Antibody variants against a bacterial methionine–tRNA ligase

Target, bacterial methionine–tRNA ligase: MISIEDFLRVELRVAVIKHAEPHPNADKLLVLKIDAGDGNQERQIVAGIKNYYTPEELIGKQIVIVNNLAPSVIRGVESQGMLLAAKDAEKLAILTTEKNVQPGSGIQ

Starting antibody Fv: VH: EVQLVESGGGLVQPGGSLRLSCAASGFTLSFYEMNWVRQAPGKGLEWVGQILNINGADTTHYAESVKGRFTISRDDSKNSLYLQMNSLKTEDTAVYYCARDTANYTNIAYWGQGTTVTVSS VL: DIVMTQTPLSLSVTPGQPASISCKSSQSLLDSGGISYLNWVLQKPGQSPQRLIYEASNRDSGVPDRFSGSGSGTDFTLKISRVEAEDVGVYYCMQGVIYPTFGQGTKLEIK

Predicted structure:
């Protein structure tokens, strides 16, 4: 069981996928360029969704990210956040907004 | 407190199989990249393979020397990591460590106590 | 593959004297923010490895301040200002940019 204060330490944001390509050093990962409301600066994240989504269908999709994760390096590629997805036995579905909002919008 | 406890080591003949376990406590195993590292008698440390965290789709990667023979898996309900070793060779004789990174990059911050695998006729 | 090369491979030191271990990587370990992803690990006799230094120069919790790491990019050094009996063991540099690779190890002994 967690407190509300524990949950509030997690900063969730809406972002928009601008570009997606296969990870050069892992066959199940994609490298995404996203607009998270950082002005003109695109952010890069790594996500294990390649078996479930083509790069082409991801462009323009709104996603939910954990915005305040420490940067990481995943198989040689820098990642600045983490997208959220739901998974059952055989399917993975990226969490998205039902209606479009501005990139960088908060989640409450 | 982060703890990693390996088990399942033993004596096995060449061509045999063995399954190593790593019980994790003090953290949720699926949130971290986990690695297997081995050390042959009198030798240095050698990376064996890894399983990425849940955000990395639990993808696994292996050293060339074990690719196709070893399989890493995770059981989230038991907070445990496994190394299935098949077609064992004498050069697989080593102490096997499970190891956790710090989630920023693979900088292995926590090591288990190790379990010994001996492959001998 | 990022090859890690340590020198010396063996070191015998009088108690109270300094020790220095060099590690060179075949490729730069710098990220875009200027952090070098180089770790130092100590394996004491009969024990499992333990991390001493991360990001080239940051001491792990509980590591005495007589241990210091320096260097950037491809050239790194671990120094022990005054060697004590408890410092014996094998020291490894390692990196994990794509996957972990380790230096050959430097065995530190007291003479």
């Amino acid at each position: 069981m967690i407190s509300i204060e524990d949950f509030l330490r997690v900063e969730l944001r809406v972002a928009v996928i601008k570009h997606a390509e296969p990870h050069p050093n892992a066959d199940k990962l994609l490298v995404l360029k996203i607009d998270a409301g950082d002005g003109n600066q695109e952010r890069q994240i790594v996500a294990g969704i390649k078996n479930y989504y083509t790069p082409e269908e991801l462009i323009g999709k709104q996603i939910v990210i954990v915005n305040n994760l420490a940067p990481s390096v995943i198989r040689g590629v820098e990642s600045q956040g983490m997208l959220l997805a739901a998974k059952d036995a055989e399917k993975l579905a990226i969490l998205t907004t039902e209606k479009n909002v501005q990139p960088g919008s908060g989640i409450q | 407190e982060v703890q990693l406890v390996e088990s399942g080591g033993g004596l096995v003949q060449p061509g045999g199989s063995l399954r190593l376990s790593c019980a994790a406590s003090g953290f949720t195993l699926s949130f971290y990249e986990m690695n297997w590292v081995r050390q042959a008698p009198g030798k240095g440390l050698e990376w064996v393979g890894q399983i990425l965290n849940i955000n990395g789709a639990d993808t696994t990667h292996y050293a060339e020397s074990v690719k196709g023979r070893f399989t890493i898996s995770r059981d989230d309900s038991k907070n445990s990591l496994y190394l299935q070793m098949n077609s064992l060779k004498t050069e697989d004789t080593a102490v096997y460590y499970c190891a956790r990174d710090t989630a920023n990059y693979t900088n292995i911050a926590y090591w288990g106590q190790g379990t010994t695998v001996t492959v001998s006729s | 593959d990022i090859v890690m090369t340590q020198t010396p491979l063996s070191l015998s030191v009088t108690p109270g004297q300094p020790a220095s271990i060099s590690c060179k990587s075949s490729q730069s370990l710098l990220d875009s923010g200027g952090i070098s992803y180089l770790n130092w690990v100590l394996q004491k006799p009969g024990q499992s490895p333990q991390r001493l230094i991360y990001e080239a120069s940051n001491r792990d919790s509980g590591v005495p301040d007589r241990f210091s790491g320096s260097g950037s990019g491809t050239d790194f050094t671990l120094k022990i200002s005054r060697v004590e009996a408890e410092d014996v063991g094998v020291y490894y540099c390692m990196q994990g940019v794509i996957y972990p690779t380790f230096g050959q190890g430097t065995k530190l002994e007291i003479k």

The site centres on target residues V73 to E78, where strands flank a loop carrying R75 and G76, and extends to N25, K28, G48 and M82. The heavy chain (HC) meets it mainly through CDR-H2 and CDR-H3, and the light chain (LC) through CDR-L1 and CDR-L3. Binder residues are marked HC or LC, unmarked residues are the target's, and numbering is sequential along each chain.

All structures and binding effects described here are predicted by computation, and none is measured. Each variant adds one mutation to the template, the best design up to that point, and is compared with it.

1. What does HC L52Q do to a CDR-H2 leucine that only grazes L29, I74 and R75? The variant ranks far worse, and the antibody can no longer be placed reliably on the target. A plausible reading is that a polar amide is ill-suited to a spot beside two aliphatic side chains, however light the original contact looks.

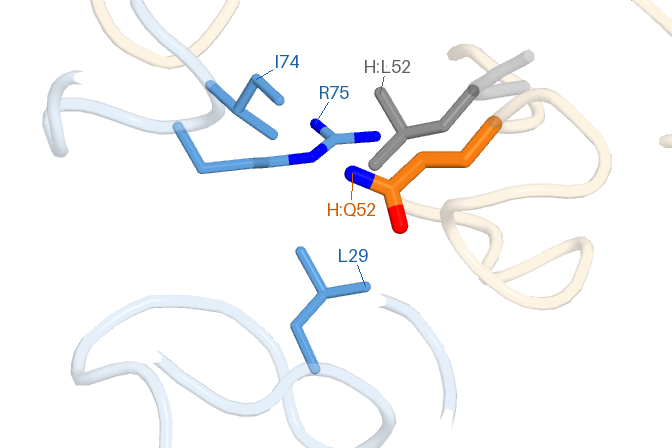
HC L52Q with the old side chain in gray, the new one in orange, and target L29, I74 and R75 in blue. The close-ups each come from a single predicted structure, whose polar contacts are dashed; the description keeps to bonds found in a majority of the models.

2. HC Q50, also in CDR-H2, hydrogen-bonds to R75, so how does HC Q50R fare? It is predicted to bind far worse, with no dependable model of the complex. Glutamine can accept a hydrogen bond from the target's arginine, whereas another arginine side chain cannot and probably repels it.

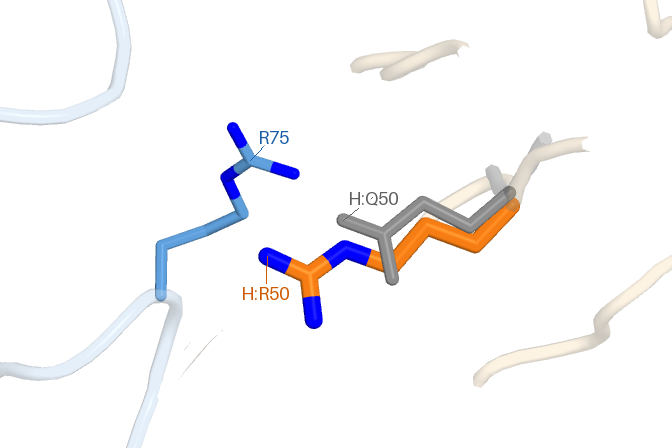
HC Q50R beside target R75, with the two designs superimposed.

3. In CDR-H3, HC A103 just brushes S72. What comes of the larger side chain in HC A103H? The ranking is essentially unchanged, and the template keeps its alanine. The histidine finds no lasting partner on the target, which may be why its bulk neither helps nor hurts.

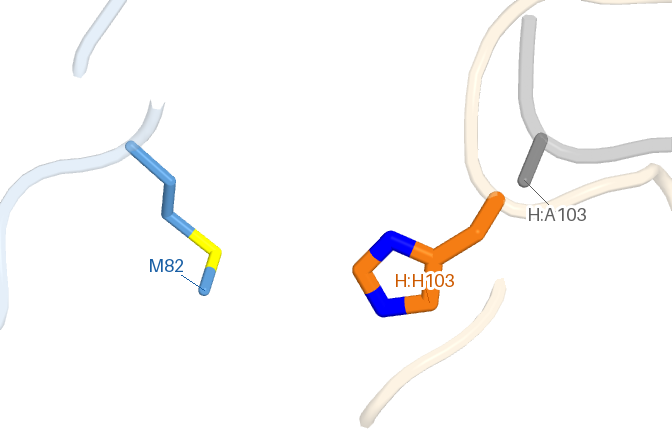
HC A103H shown with target M82.

4. LC V97 in CDR-L3 pairs its backbone with that of G76. Does trimming it with LC V97A matter? The variant is predicted to bind about as well and is not adopted. The hydrogen bond survives, as expected of one that uses no side-chain atoms. Elsewhere, HC T59 gains contact with A26 and a backbone hydrogen bond to R75, while HC N55 loses its bond to G48.

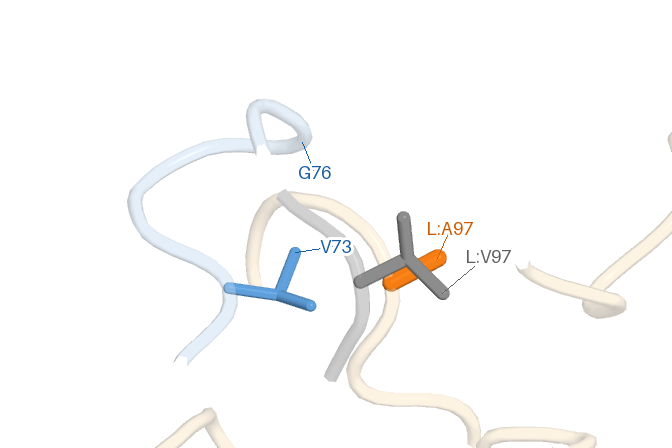
LC V97A shown with target V73 and G76.

5. HC N55 in CDR-H2 rests against M82 and shares a main-chain hydrogen bond with G48. What happens with HC N55F? This variant is a far better predicted binder and becomes the template. Phenylalanine keeps both interactions, so the gain probably lies in their quality: a broad nonpolar ring should cover methionine better than a small amide does.

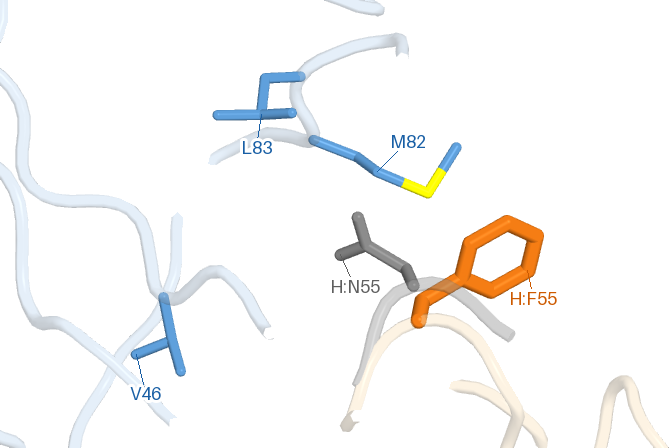
HC N55F shown with target V46, M82 and L83.

6. Two places along, HC A57 lies against K28 and G48. How does an aromatic ring do here, in HC A57Y? It ranks far worse. The antibody settles into a different position, where the tyrosine touches G48, I49, L83, A85 and L92 and hydrogen-bonds to the L83 backbone. The ring probably cannot fit where the methyl group sat, so these new contacts may reflect only displacement from a better arrangement.

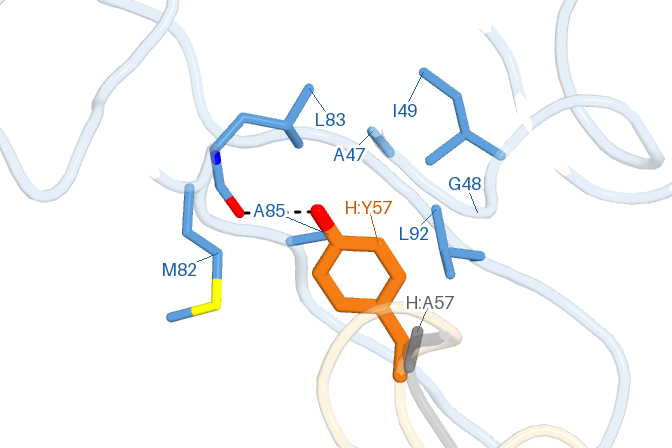
HC A57Y with target G48, I49, L83, A85 and L92, the two designs superimposed.

7. LC I98 in CDR-L3 leans on N25 and R75. What follows when LC I98G removes its side chain? Predicted binding is far worse, and no trustworthy placement of the antibody emerges. Glycine leaves nothing to rest against R75 and may also loosen the loop next to the backbone bond with G76.

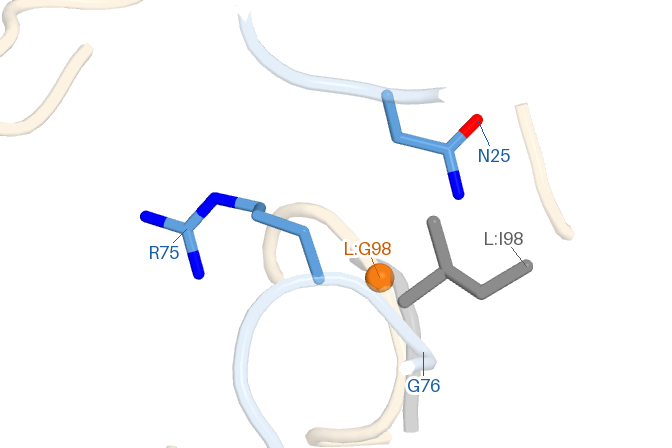
LC I98G shown with target N25, R75 and G76.

8. The ring of LC Y37 in CDR-L1 covers V73. How does LC Y37N compare? It is a poorer predicted binder, so the tyrosine stays. Asparagine makes no persistent contact with the target, although HC H61 now meets A26. The amide seems too short and polar to replace a ring against valine.

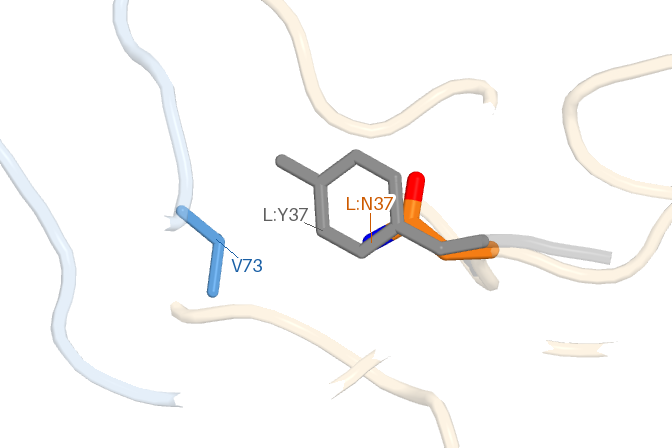
LC Y37N shown with target V73.

9. HC E33 in CDR-H1 has no stable contact with the target. Does HC E33Y make a difference? It ranks better and is carried forward. The tyrosine only skims I74, and HC Y105 loses its contact with V73, so the contacts do not explain the gain well. Removing a charge near a nonpolar surface is one possible contribution.

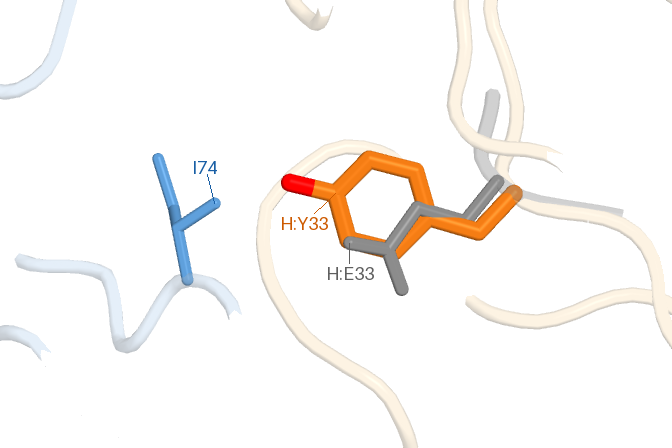
HC E33Y shown with target I74.

10. Back in CDR-H2, HC G56 makes only glancing contact with L29. What is the effect of HC G56L? The variant is predicted to bind better and takes over as the template. Leucine nestles against both L29 and I74. Burying that hydrophobic surface apparently outweighs two losses, a backbone hydrogen bond from HC T59 to R75 and the contact of LC I98 with N25.

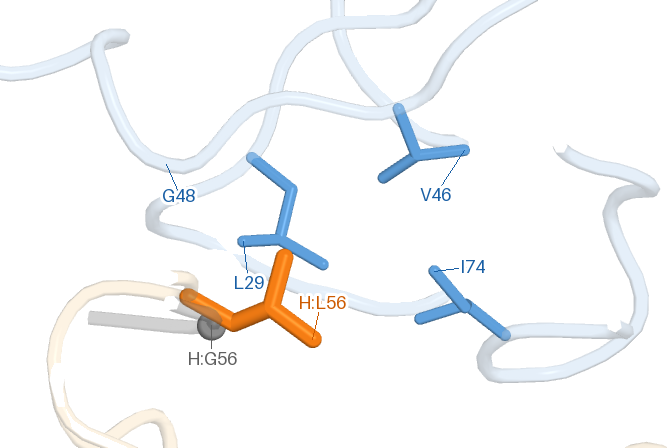
HC G56L shown with target L29, V46, G48 and I74.

11. LC D31 in CDR-L1 sits against E78, bringing two negative charges together. Where does LC D31Y rank? It comes out about level, and the template is unchanged. Tyrosine removes the like-charge pairing and touches both V73 and E78, while HC T59 loses contact with A26. The apparent repulsion may cost little, perhaps because water screens it.

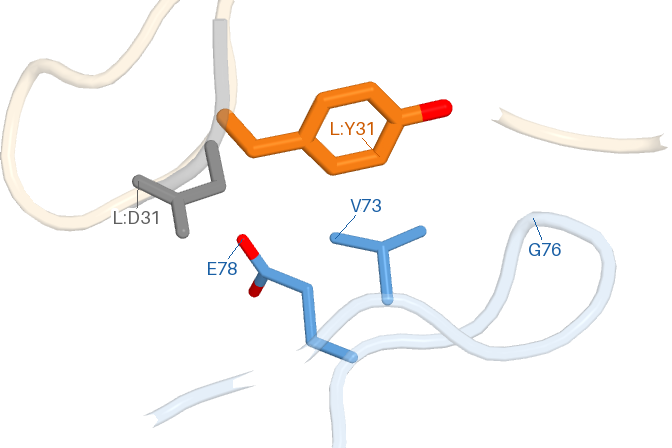
LC D31Y shown with target V73, G76 and E78.

12. In the current template, HC L52 lies against R75. What does HC L52Y bring? It ranks worse, so leucine remains. The tyrosine reaches L29 and I74 as well as R75, and its neighbours shift: HC L56 meets V46, HC H61 replaces HC T59 against A26, and LC I98 trades its packing against R75 for a backbone hydrogen bond. Together with the glutamine variant, this suggests a space suited to a nonpolar side chain of moderate size.

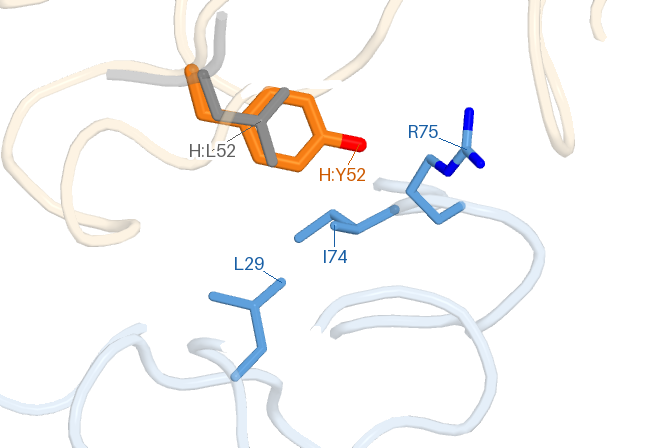
HC L52Y shown with target L29, I74 and R75.

13. HC L56 spans L29 and I74. How does a small polar residue serve there, in HC L56S? The variant is predicted to bind worse and is set aside. Serine makes only faint contact with L29, G48 and I74, and HC Y105 comes away from S72. With glycine and serine both ranking below leucine, hydrophobic reach is the likely advantage at this position.

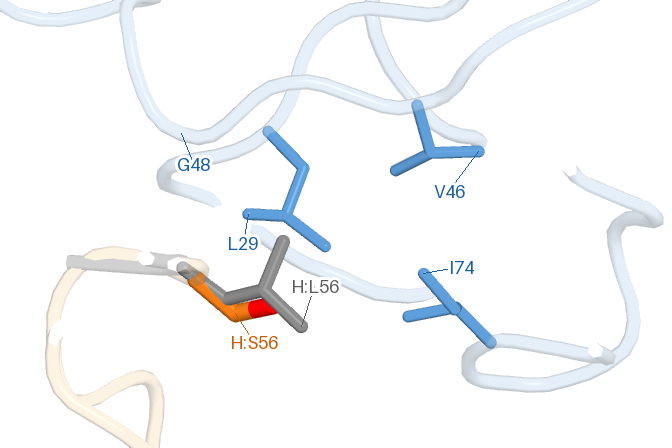
HC L56S shown with target L29, V46, G48 and I74.

14. LC I98 now rests on R75 alone. What if LC I98D puts a negative charge there? Predicted binding stays about the same, and isoleucine is retained. Aspartate still lies against R75, but no salt bridge appears. HC L56 gains contact with V46, while HC L52 leaves R75 and HC T59 leaves A26. Given the glycine variant, having a side chain here seems to matter more than its being hydrophobic.

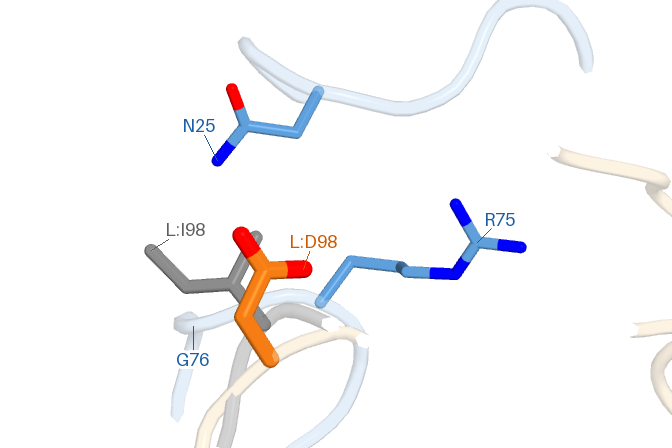
LC I98D shown with target N25, R75 and G76.

15. LC S32 in CDR-L1 hydrogen-bonds to E78 through both its backbone and its hydroxyl. How does LC S32Y fare? It is a poorer predicted binder. The backbone bond persists, but the side-chain bond gives way to simple contact with E78. LC I98 also regains N25, and HC Y105 loses S72. Tyrosine probably holds its hydroxyl too far out to meet the carboxylate as serine does.

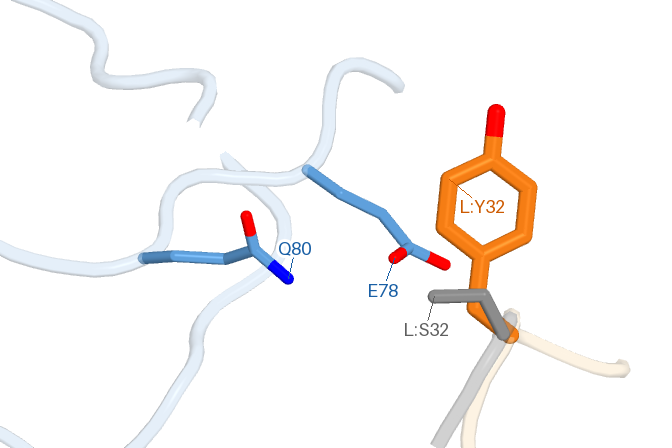
LC S32Y shown with target E78 and Q80.

The best design of the series is variant 10, which carries HC E33Y, HC N55F and HC G56L. It ranks far better than the start, and its interface is modelled with confidence.

Final design: VH: EVQLVESGGGLVQPGGSLRLSCAASGFTLSFYYMNWVRQAPGKGLEWVGQILNIFLADTTHYAESVKGRFTISRDDSKNSLYLQMNSLKTEDTAVYYCARDTANYTNIAYWGQGTTVTVSS VL: DIVMTQTPLSLSVTPGQPASISCKSSQSLLDSGGISYLNWVLQKPGQSPQRLIYEASNRDSGVPDRFSGSGSGTDFTLKISRVEAEDVGVYYCMQGVIYPTFGQGTKLEIK

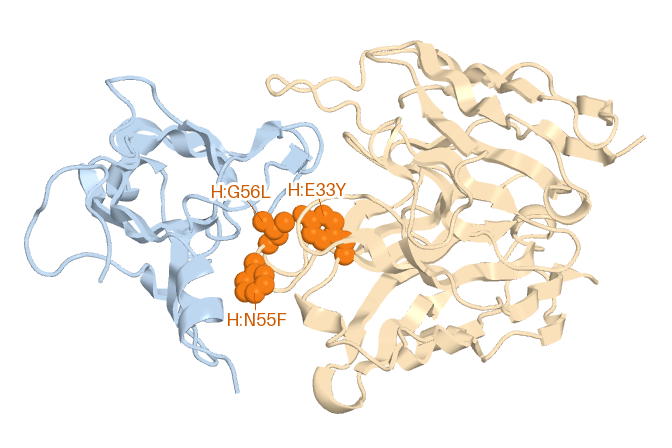
The whole final complex, with the target in pale blue, the binder in pale orange, and the side chains of HC Y33, HC F55 and HC L56 as orange spheres.

The predictions favor a binder whose CDR-H2 brings well-sized hydrophobic side chains to this target: phenylalanine at HC 55 against M82, leucine at HC 56 across L29 and I74, and leucine at HC 52 beside R75, with a small residue at HC 57 near K28 and G48. Tyrosine is preferred at LC 37 over V73 and, for less clear reasons, at HC 33.

Around these, they favor neutral hydrogen-bonding partners for the target's charges, namely glutamine at HC 50 for R75 and serine at LC 32 for E78. LC 98 accepts either isoleucine or aspartate against R75, and LC 97 holds G76 through its backbone with either valine or alanine. HC N104 and HC Y105 complete the modelled interface near S72, though their preferences are untested.

The predictions argue against a positive charge at HC 50, glycine at LC 98, small or polar replacements at HC 52, HC 56 and LC 37, and bulky rings at HC 52, HC 57 and LC 32. A side chain that touches more of the target does not necessarily improve predicted binding, because it also has to suit the space.